# Side-chain swaps in an antibody Fv against toxin ParE1/3/4

Target, toxin ParE1/3/4 from Hyphomicrobiales: MPVKIVWTQAARSGLKKIYKDIAREQPLAADRYAARLRGKILLLVDQPRLGQRHEDISPAARMLVEAPYVVLYETQPNTDDGPIDVIEIVHVVDGRRDLRALY

Starting Fv, with heavy (HC) and light (LC) chains each numbered sequentially: VH: QVQLVQSGAEVKKPGASVKVSCKASGYISKLININWVRQATGQGLEWMGWMVLFNGDTGYAQKFQGRVTMTRNTSISTAYMELSSLRSEDTAVYYCARIRPSASKYPSDGSYVWGQGTTVTVSS VL: QSVLTQPPSVSAAPGQKVTISCSGSSSNIGDFDVYWYQQLPGTAPKLLIYSDSYRASGIPDRFSGSKSGTSATLGITGLQTGDEADYYCGTFDDSLDDSVVFGGGTKLTVL

Predicted starting complex, target first:
Amino acid sequence: MPVKIVWTQAARSGLKKIYKDIAREQPLAADRYAARLRGKILLLVDQPRLGQRHEDISPAARMLVEAPYVVLYETQPNTDDGPIDVIEIVHVVDGRRDLRALY
Amino acid sequence: QVQLVQSGAEVKKPGASVKVSCKASGYISKLININWVRQATGQGLEWMGWMVLFNGDTGYAQKFQGRVTMTRNTSISTAYMELSSLRSEDTAVYYCARIRPSASKYPSDGSYVWGQGTTVTVSS
Amino acid sequence: QSVLTQPPSVSAAPGQKVTISCSGSSSNIGDFDVYWYQQLPGTAPKLLIYSDSYRASGIPDRFSGSKSGTSATLGITGLQTGDEADYYCGTFDDSLDDSVVFGGGTKLTVL
Repeated sequence: MPVKIVWTQAARSGLKKIYKDIAREQPLAADRYAARLRGKILLLVDQPRLGQRHEDISPAARMLVEAPYVVLYETQPNTDDGPIDVIEIVHVVDGRRDLRALY
Repeated sequence: QVQLVQSGAEVKKPGASVKVSCKASGYISKLININWVRQATGQGLEWMGWMVLFNGDTGYAQKFQGRVTMTRNTSISTAYMELSSLRSEDTAVYYCARIRPSASKYPSDGSYVWGQGTTVTVSS
Repeated sequence: QSVLTQPPSVSAAPGQKVTISCSGSSSNIGDFDVYWYQQLPGTAPKLLIYSDSYRASGIPDRFSGSKSGTSATLGITGLQTGDEADYYCGTFDDSLDDSVVFGGGTKLTVL
């Protein structure tokens, strides 16, 4: 069964904010960074557990890093093996600023 | 089973402010967004904005920009919506909600729950 | 004024089938997942359909959703009197900075 990736409002807003912040100064670089973030997220289709668990943030949280940015996501079911039906991208944030708020 | 429990009904005069609370009971990820939606009697649903619980980031509908403030107290799993400069047309039921489900198969997934609603009446 | 257009009402007899349309644009239904809510009188809305066509937990298979282009459709077969409610479609809208937008609602009467 194909893994479905879904995005929360906050995750989409976070990606747009990152894009806008970069594009204000370097429009072509913004496209590259957005493509890198999306490409990293697309790896989850084949490797849904690629991001390490971060139960210190929340019981279901996993994290992908594309420095300085962080992708927080959850799998459904929240298991260590077996098939995954859905990946929910919960946040895309600036790791330098927002990671401290998670702890 | 997660529930969103809202504060009780409010009666306000024009020009006042109202602050509605929304408390999560049971397990809820601090990574969720809380949305606020209102509904006047006999009318449709009107989205007001969202707030991220863990860092307080918000997105407000343009109609309410400048009058609405959404905050939270994560230690008690509670979100708040405050609407200022109330007018009679603000009379409505105000809901807090998670609007999109997680696609979880698990029966206890409360990712797409709505609070019971808070009636706010604005009358002179 | 609703960003998404729904018929204001539909009706059908018990056991029959009804569809409820939701028309939008490329900035909303065209780009984003559509969800459907049922609102029984005096209650909060309840999720029926998410991600265009997936049923929420506990929703019977006589409820279905689909999307084509910038329009979405909720289908209900085997109508029961308990299905009398208002039905809303919802999605995001990129032109409004990913605001949530709803249809105006459709009142279903089961005669």

All structures and binding outcomes below are computed predictions, not measurements.

## Step 1: HC F54->R and HC S102->K

HC F54 rests against target H91, A101 and L102, and HC S102 hydrogen-bonds to target Q76. The variant with HC F54->R and HC S102->K is predicted to engage the target less strongly than the starting Fv, which remains the baseline. Its complex cannot be modelled reliably. Placing a charge against a largely nonpolar patch may be costly, but the two swaps cannot be separated.

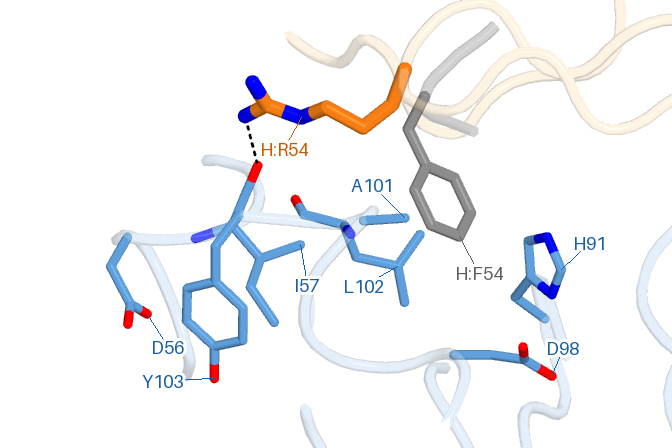
HC F54->R near target H91, A101 and L102, with the old side chain gray, the new one orange and target residues blue. These views use one predicted model apiece and draw its polar contacts as dashes; the text follows the consensus of the predictions, so the two can differ.

## Step 2: HC S102->K and LC D33->Y

HC S102->K again replaces a hydrogen-bond partner of target Q76, while LC D33->Y replaces an acid paired with target K4. In predicted binding, the pair makes the binder inferior to the baseline and is dropped. The binding geometry is too uncertain to assign contacts. Either the bulkier, charged lysine or the removal of the acid could be responsible.

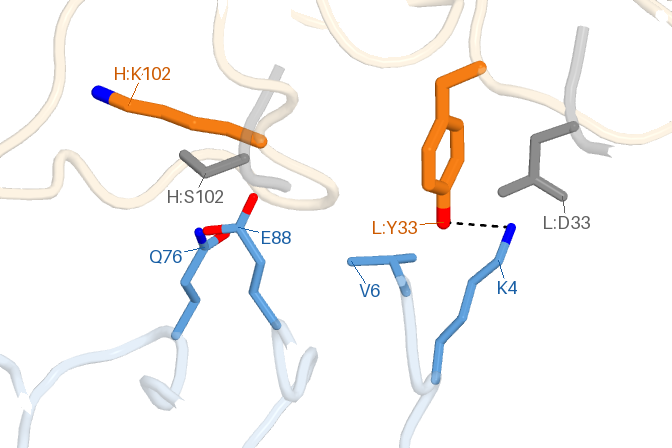
HC S102->K and LC D33->Y with target K4, V6, Q76 and E88.

## Step 3: LC F32->P

LC F32, in CDR-L1, lies against target R12. With LC F32->P, predicted binding stays about where it was, and the baseline is kept. Proline makes no lasting contact, and HC Y27 leaves target P59. Meanwhile HC K30 meets target L102, LC D52 pairs with target K4, and LC Y54 reaches target V86. Either the ring contributes little or these gains offset its loss.

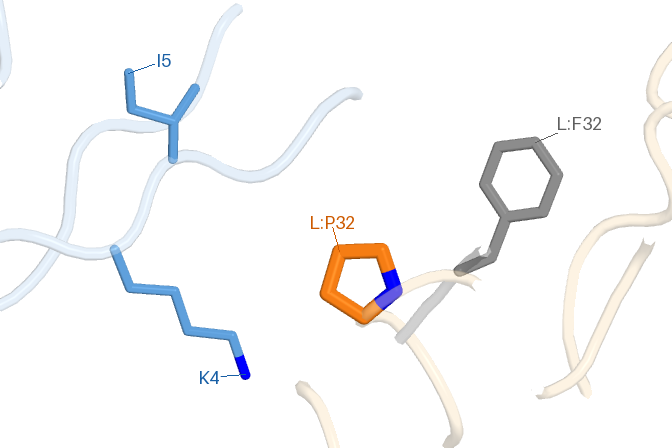
LC F32->P with target K4 and I5, the old binder overlaid on the new pose.

## Step 4: LC F32->Y

LC F32->Y adds a hydroxyl to the ring beside target R12. This variant is modelled to engage the target about as strongly as the baseline and is not retained. Tyrosine hydrogen-bonds to target R12, but that bond may do little more than replace bonds to water.

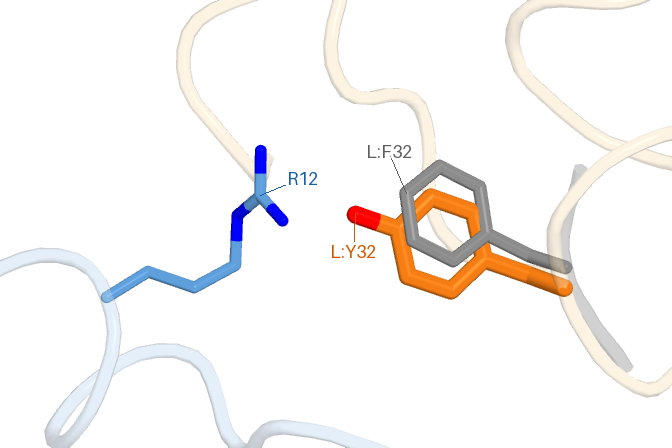
LC F32->Y with target R12, the old binder overlaid on the new pose.

## Step 5: HC S104->R and LC D33->E

HC S104 touches and hydrogen-bonds to target Q76, and LC D33 forms a salt bridge with target K4. In computed binding, HC S104->R with LC D33->E leaves the binder on par with the baseline, which stands. Arginine still lies against target Q76 without the hydrogen bond, glutamate keeps the salt bridge, and HC Y106 loses target P77. Target K4 appears to accept either acid.

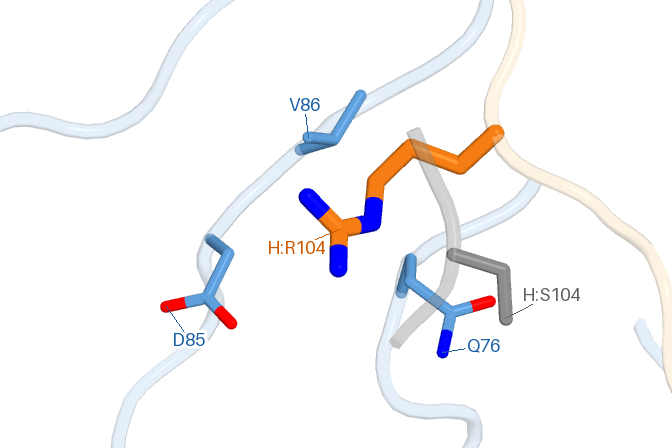
HC S104->R with target Q76, D85 and V86.

## Step 6: HC S102->T and LC D97->I

HC S102 hydrogen-bonds to target Q76, whereas LC D97 only grazes target K16. With HC S102->T and LC D97->I, predicted binding is essentially unchanged, and neither is kept. Threonine leans on target V6 instead, isoleucine finds no stable partner, and HC P101 gains target T8. The added packing may balance the lost hydrogen bond.

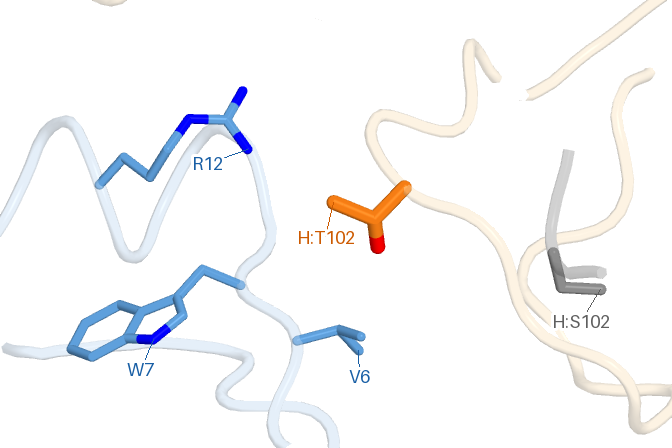
HC S102->T with target V6, W7 and R12, the old binder overlaid on the new pose.

## Step 7: HC S104->T and LC F32->E

HC S104->T alters a hydrogen-bond partner of target Q76, and LC F32->E replaces the ring against target R12. The variant is expected to engage the target about as strongly as the baseline, which stays. Threonine preserves the serine's contacts, probably because it retains a hydroxyl. Glutamate only skims target R12, so opposite charges alone do not guarantee a salt bridge.

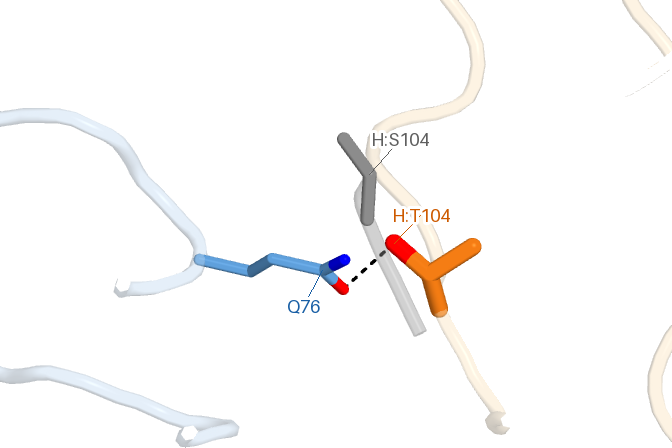
HC S104->T with target Q76.

## Step 8: HC P107->A and LC L96->S

Neither HC P107 in CDR-H3 nor LC L96 in CDR-L3 contacts the target consistently. In predicted binding, HC P107->A with LC L96->S makes the binder superior to the baseline, and both swaps are carried forward.

Alanine merely brushes target Q76 and serine has no regular partner, so their own contacts do not explain the gain. Elsewhere in CDR-H3, HC R100 forms a salt bridge with target E74, and HC P101 settles against target W7 and T8. Removing a rigid proline may let the loop fit the target's strands better, although neither swap is tested alone.

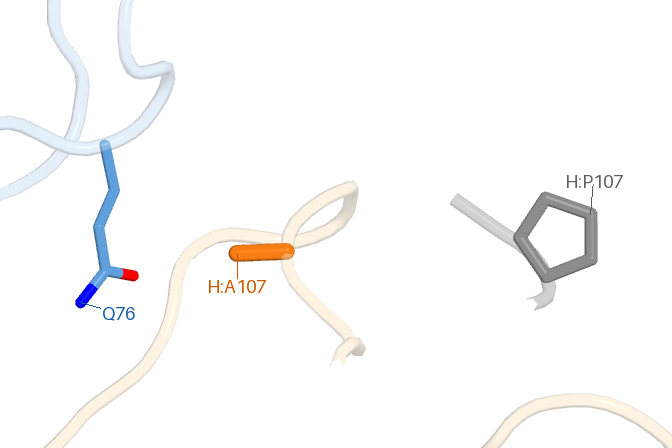
HC P107->A with target Q76, the old binder overlaid on the new pose.

## Step 9: HC S29->R and LC D98->M

In the new baseline, HC S29 hydrogen-bonds to target S58. LC D98 touches target Q9 and R12, with a backbone hydrogen bond to Q9 and a salt bridge to target K16. With HC S29->R and LC D98->M, predicted binding gets better, and this variant becomes the baseline.

Arginine holds no lasting contact, and LC F32 loses its packing with target R12. Methionine keeps the backbone bond and lies along target T8, Q9 and R12 at the start of a helix. This packing may outweigh the lost salt bridge, though this step does not isolate it.

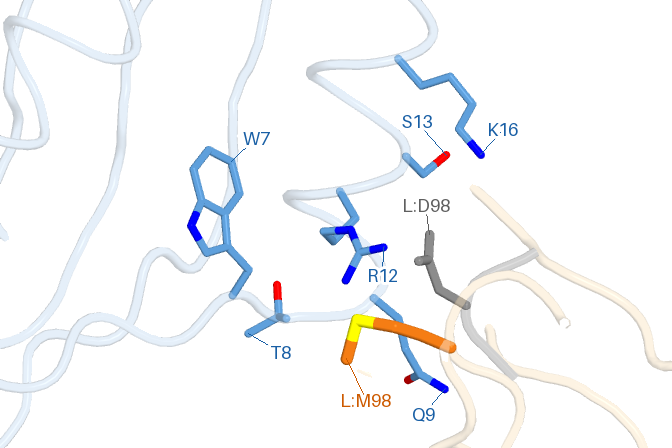
LC D98->M with target T8, Q9, R12 and K16.

## Step 10: HC S102->N and HC S108->Q

HC S102 now sits against target V6, while HC S108 has no consistent partner. The variant with HC S102->N and HC S108->Q is predicted to engage the target less strongly than the baseline and is set aside.

Asparagine only grazes target E88, and glutamine remains unengaged. HC F54 loses target V93 and LC M98 loses target T8, while HC R29, HC S104 and HC Y106 gain target S58, V86 and Q76, respectively. A larger polar group may fit poorly beside target V6, but the other swap could also contribute.

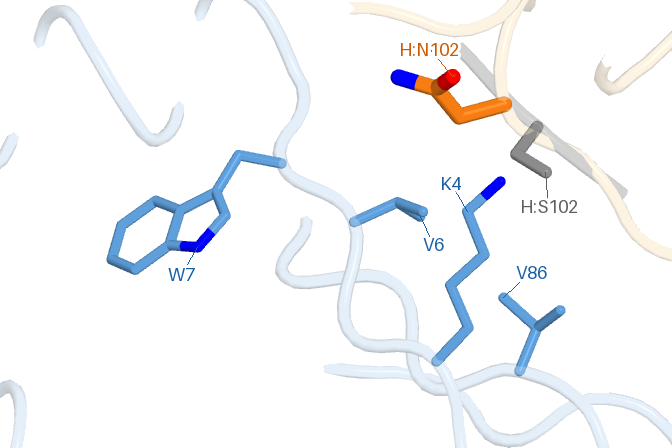
HC S102->N with target K4, V6, W7 and V86.

## Step 11: LC F32->Y and LC M98->G

LC F32 is now only marginally in contact with target R12, and LC M98 spans target T8, Q9 and R12. In modelled binding, LC F32->Y with LC M98->G makes the binder inferior to the baseline, which is kept. Tyrosine hydrogen-bonds to target R12, glycine retains only the backbone bond to target Q9, and HC F54 loses target V93. Since tyrosine is neutral in step 4, the missing methionine side chain is the likelier cause.

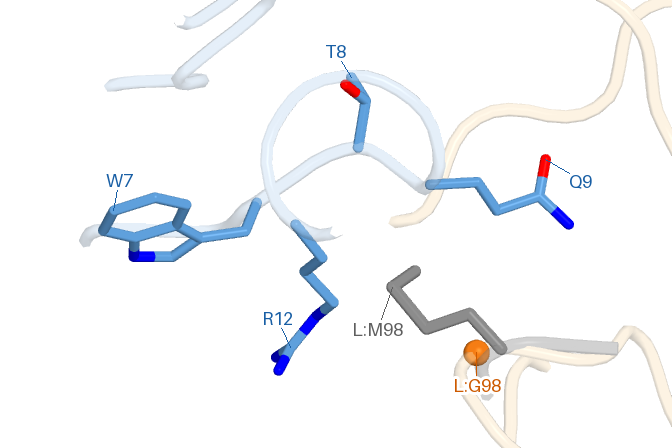
LC M98->G with target W7, T8, Q9 and R12.

## Step 12: LC M98->D

LC M98->D restores the starting residue at the position covering target T8, Q9 and R12. Predicted binding gets much worse, so methionine stays.

Aspartate touches target R12 and forms salt bridges with it and target K16, but gives up target T8 and Q9. LC D94 and LC D97 lose their own bridges to target R12 and K16, respectively, while HC R29 gains target S58. The added acid seems to compete with its neighbours for the same partners while sacrificing packing and the backbone bond.

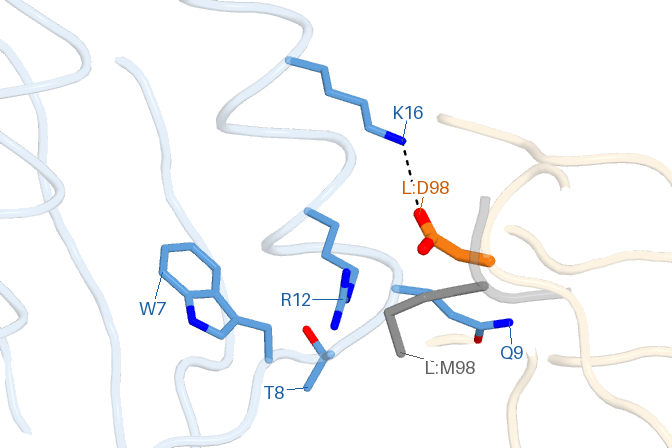
LC M98->D with target T8, Q9, R12 and K16.

## Step 13: HC N35->S and LC D94->P

HC N35 hydrogen-bonds to target Q9, and LC D94 pairs with target R12. The variant with HC N35->S and LC D94->P is computed to engage the target far less strongly than the baseline and is discarded. No dependable model of the complex emerges. Serine may be too short to reach target Q9, while proline removes a charge and may distort CDR-L3; their separate costs are unknown.

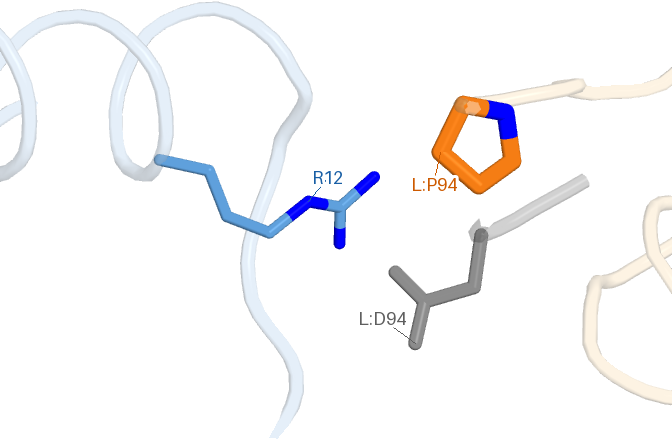
LC D94->P with target R12.

## Step 14: HC R29->S

HC R29->S returns a CDR-H1 residue with no stable target contact to its starting identity. In predicted binding, the swap makes the binder superior to the baseline and is adopted. Serine has no lasting contact either, but nearby HC L31 gains target L72. The smaller residue may help the loop settle. The result also points to LC D98->M as the source of the gain in step 9.

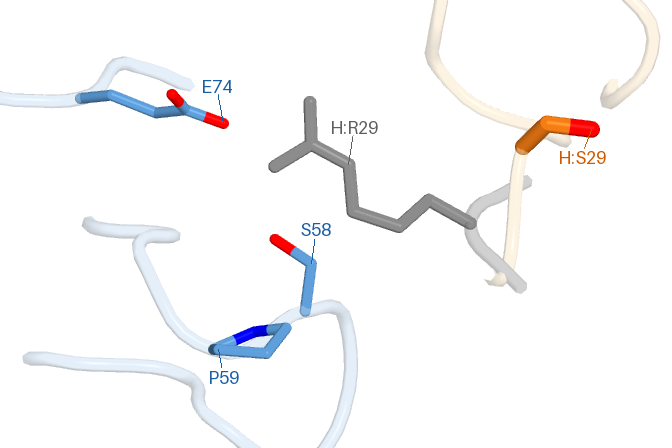
HC R29->S with target S58, P59 and E74.

## Step 15: HC R100->N and HC S102->I

HC R100 forms salt bridges with target E74 and E88. HC S102 touches target V6 and makes a backbone hydrogen bond to target Q76. With HC R100->N and HC S102->I, predicted binding falls sharply, and the baseline stands.

Asparagine only skims target T8 and E88, and isoleucine lies against target Q76 and E88. HC K30 and HC N33 lose their bonds to the target backbone at Y103 and A10, and HC F54 loses target A101, although HC L31 gains target V90. Lost charge pairing is a plausible cause, but isoleucine's bulk may also matter.

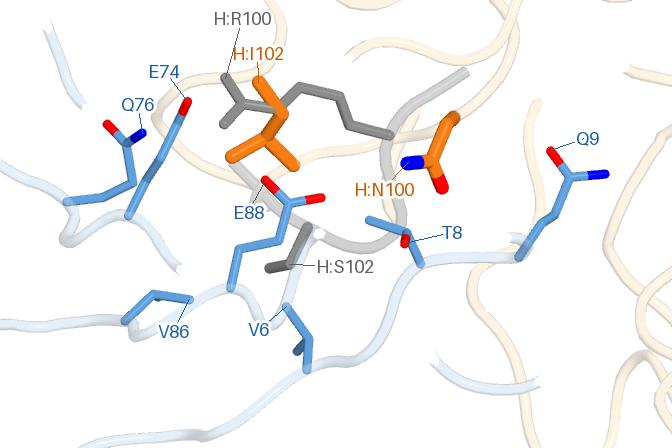
HC R100->N and HC S102->I with target V6, E74, Q76 and E88.

## Step 16: LC F92->L

LC F92, in CDR-L3, rests against target Q9. The LC F92->L variant is predicted to engage the target much less strongly than the baseline and is not kept.

Leucine still touches target Q9, so the local contact does not explain the drop. HC N33 loses its bond to target A10, and HC P101 and HC S102 leave target V6. HC L31, HC Y106 and LC F32 gain target V90, Q76 and R12, respectively. The flat ring may position the target against the heavy-chain loops in a way leucine cannot.

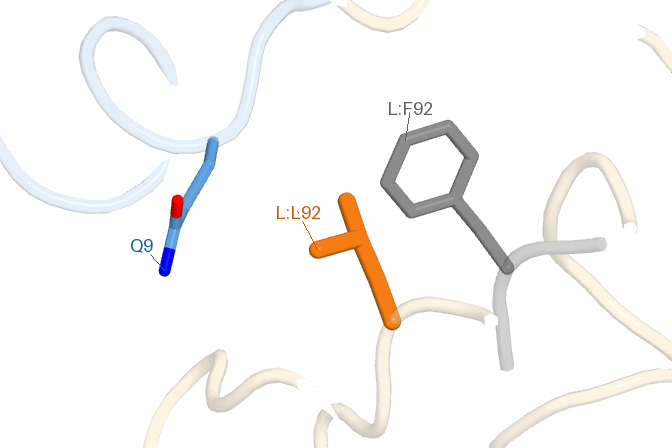
LC F92->L with target Q9.

## Step 17: HC P101->S

HC P101 nestles among target V6, W7, T8 and E88. In computed binding, HC P101->S makes the binder inferior to the baseline, so proline stays. Serine hydrogen-bonds to the backbone of target W7, but the packing disappears, as do the bonds from HC K30 and HC N33 to target Y103 and A10. A new polar bond apparently cannot replace proline's shape and rigidity.

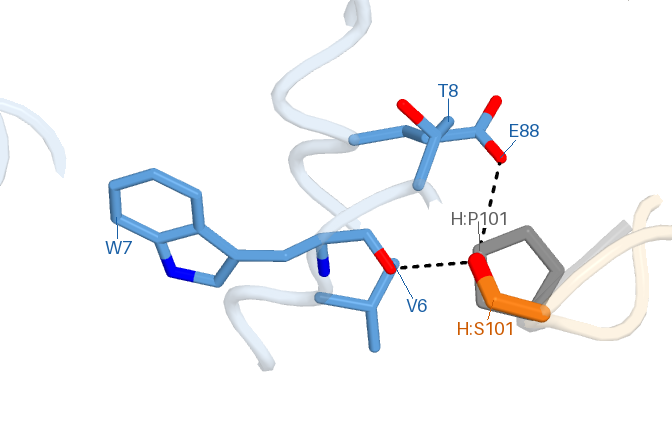
HC P101->S with target V6, W7, T8 and E88.

## Step 18: HC A103->T and LC M98->W

HC A103 lightly contacts target Q76. LC M98 covers target W7, T8, Q9 and R12, with its backbone bond to Q9. With HC A103->T and LC M98->W, predicted binding gets far worse, and neither swap is adopted.

Both new residues keep the old contacts. However, HC N33 and HC N35 lose their bonds to target A10 and Q9, HC L31 trades target L72 for V90, and HC S104 gains packing with target Q76 and V86. The bulky indole may nudge the target helix away from the heavy chain, though a role for threonine cannot be excluded.

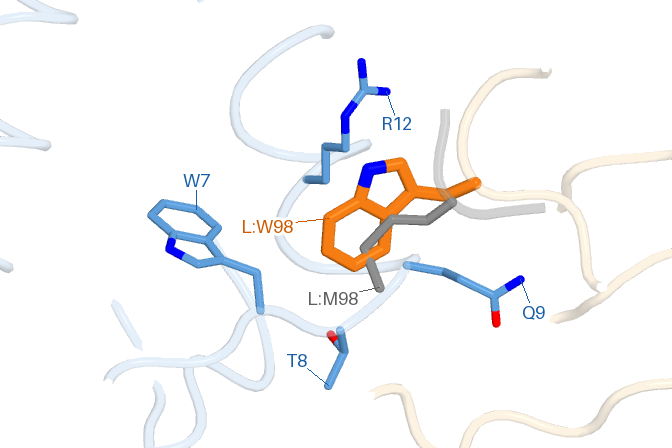
LC M98->W with target W7, T8, Q9 and R12.

## Final design and target preferences

The best design is the baseline from step 14, which is predicted to bind far better than the start and has a confidently modelled interface. It carries HC P107->A, LC L96->S and LC D98->M.

Final Fv: VH: QVQLVQSGAEVKKPGASVKVSCKASGYISKLININWVRQATGQGLEWMGWMVLFNGDTGYAQKFQGRVTMTRNTSISTAYMELSSLRSEDTAVYYCARIRPSASKYASDGSYVWGQGTTVTVSS VL: QSVLTQPPSVSAAPGQKVTISCSGSSSNIGDFDVYWYQQLPGTAPKLLIYSDSYRASGIPDRFSGSKSGTSATLGITGLQTGDEADYYCGTFDDSSDMSVVFGGGTKLTVL

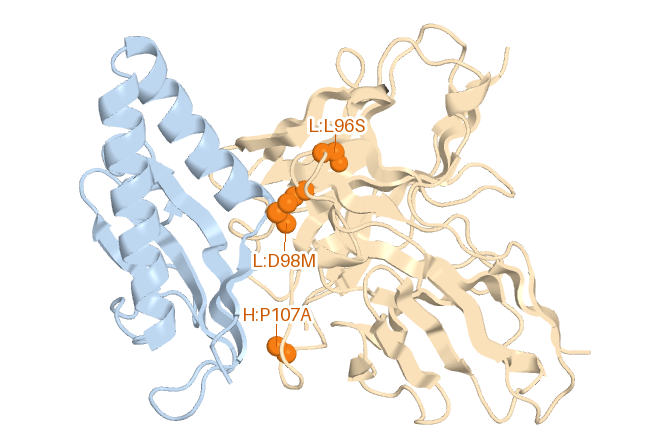
The final complex, with the target pale blue, the binder pale orange and side chains that differ from the start as orange spheres.

Around target W7 to R12, the predictions favor a flexible, nonpolar methionine at LC 98, an aromatic ring at LC 92 and proline at HC 101, each supported by a single swap. HC N33 and HC N35 add hydrogen bonds to the same stretch, and HC W50 lies against its helix.

Contacts and paired swaps suggest, less directly, a need for complementary charges: HC R100 against target E74 and E88, and acids at LC 33, LC 94 and LC 97 against target K4, R12 and K16, respectively. They also suggest nonpolar side chains at HC 31, HC 52 and HC 54 around target H91, and a small residue at HC 102. Alanine at HC 107 and serine at LC 96 are favored as a pair, while LC 32 and HC 104 tolerate variation in the starting Fv.

The predictions argue against aspartate at LC 98, arginine at HC 29, leucine at LC 92 and serine at HC 101. With less certainty, they also disfavor glycine or tryptophan at LC 98 and residues larger than threonine at HC 102. Overall, they favor keeping close packing along target W7 to R12 over trading it for another hydrogen bond or salt bridge.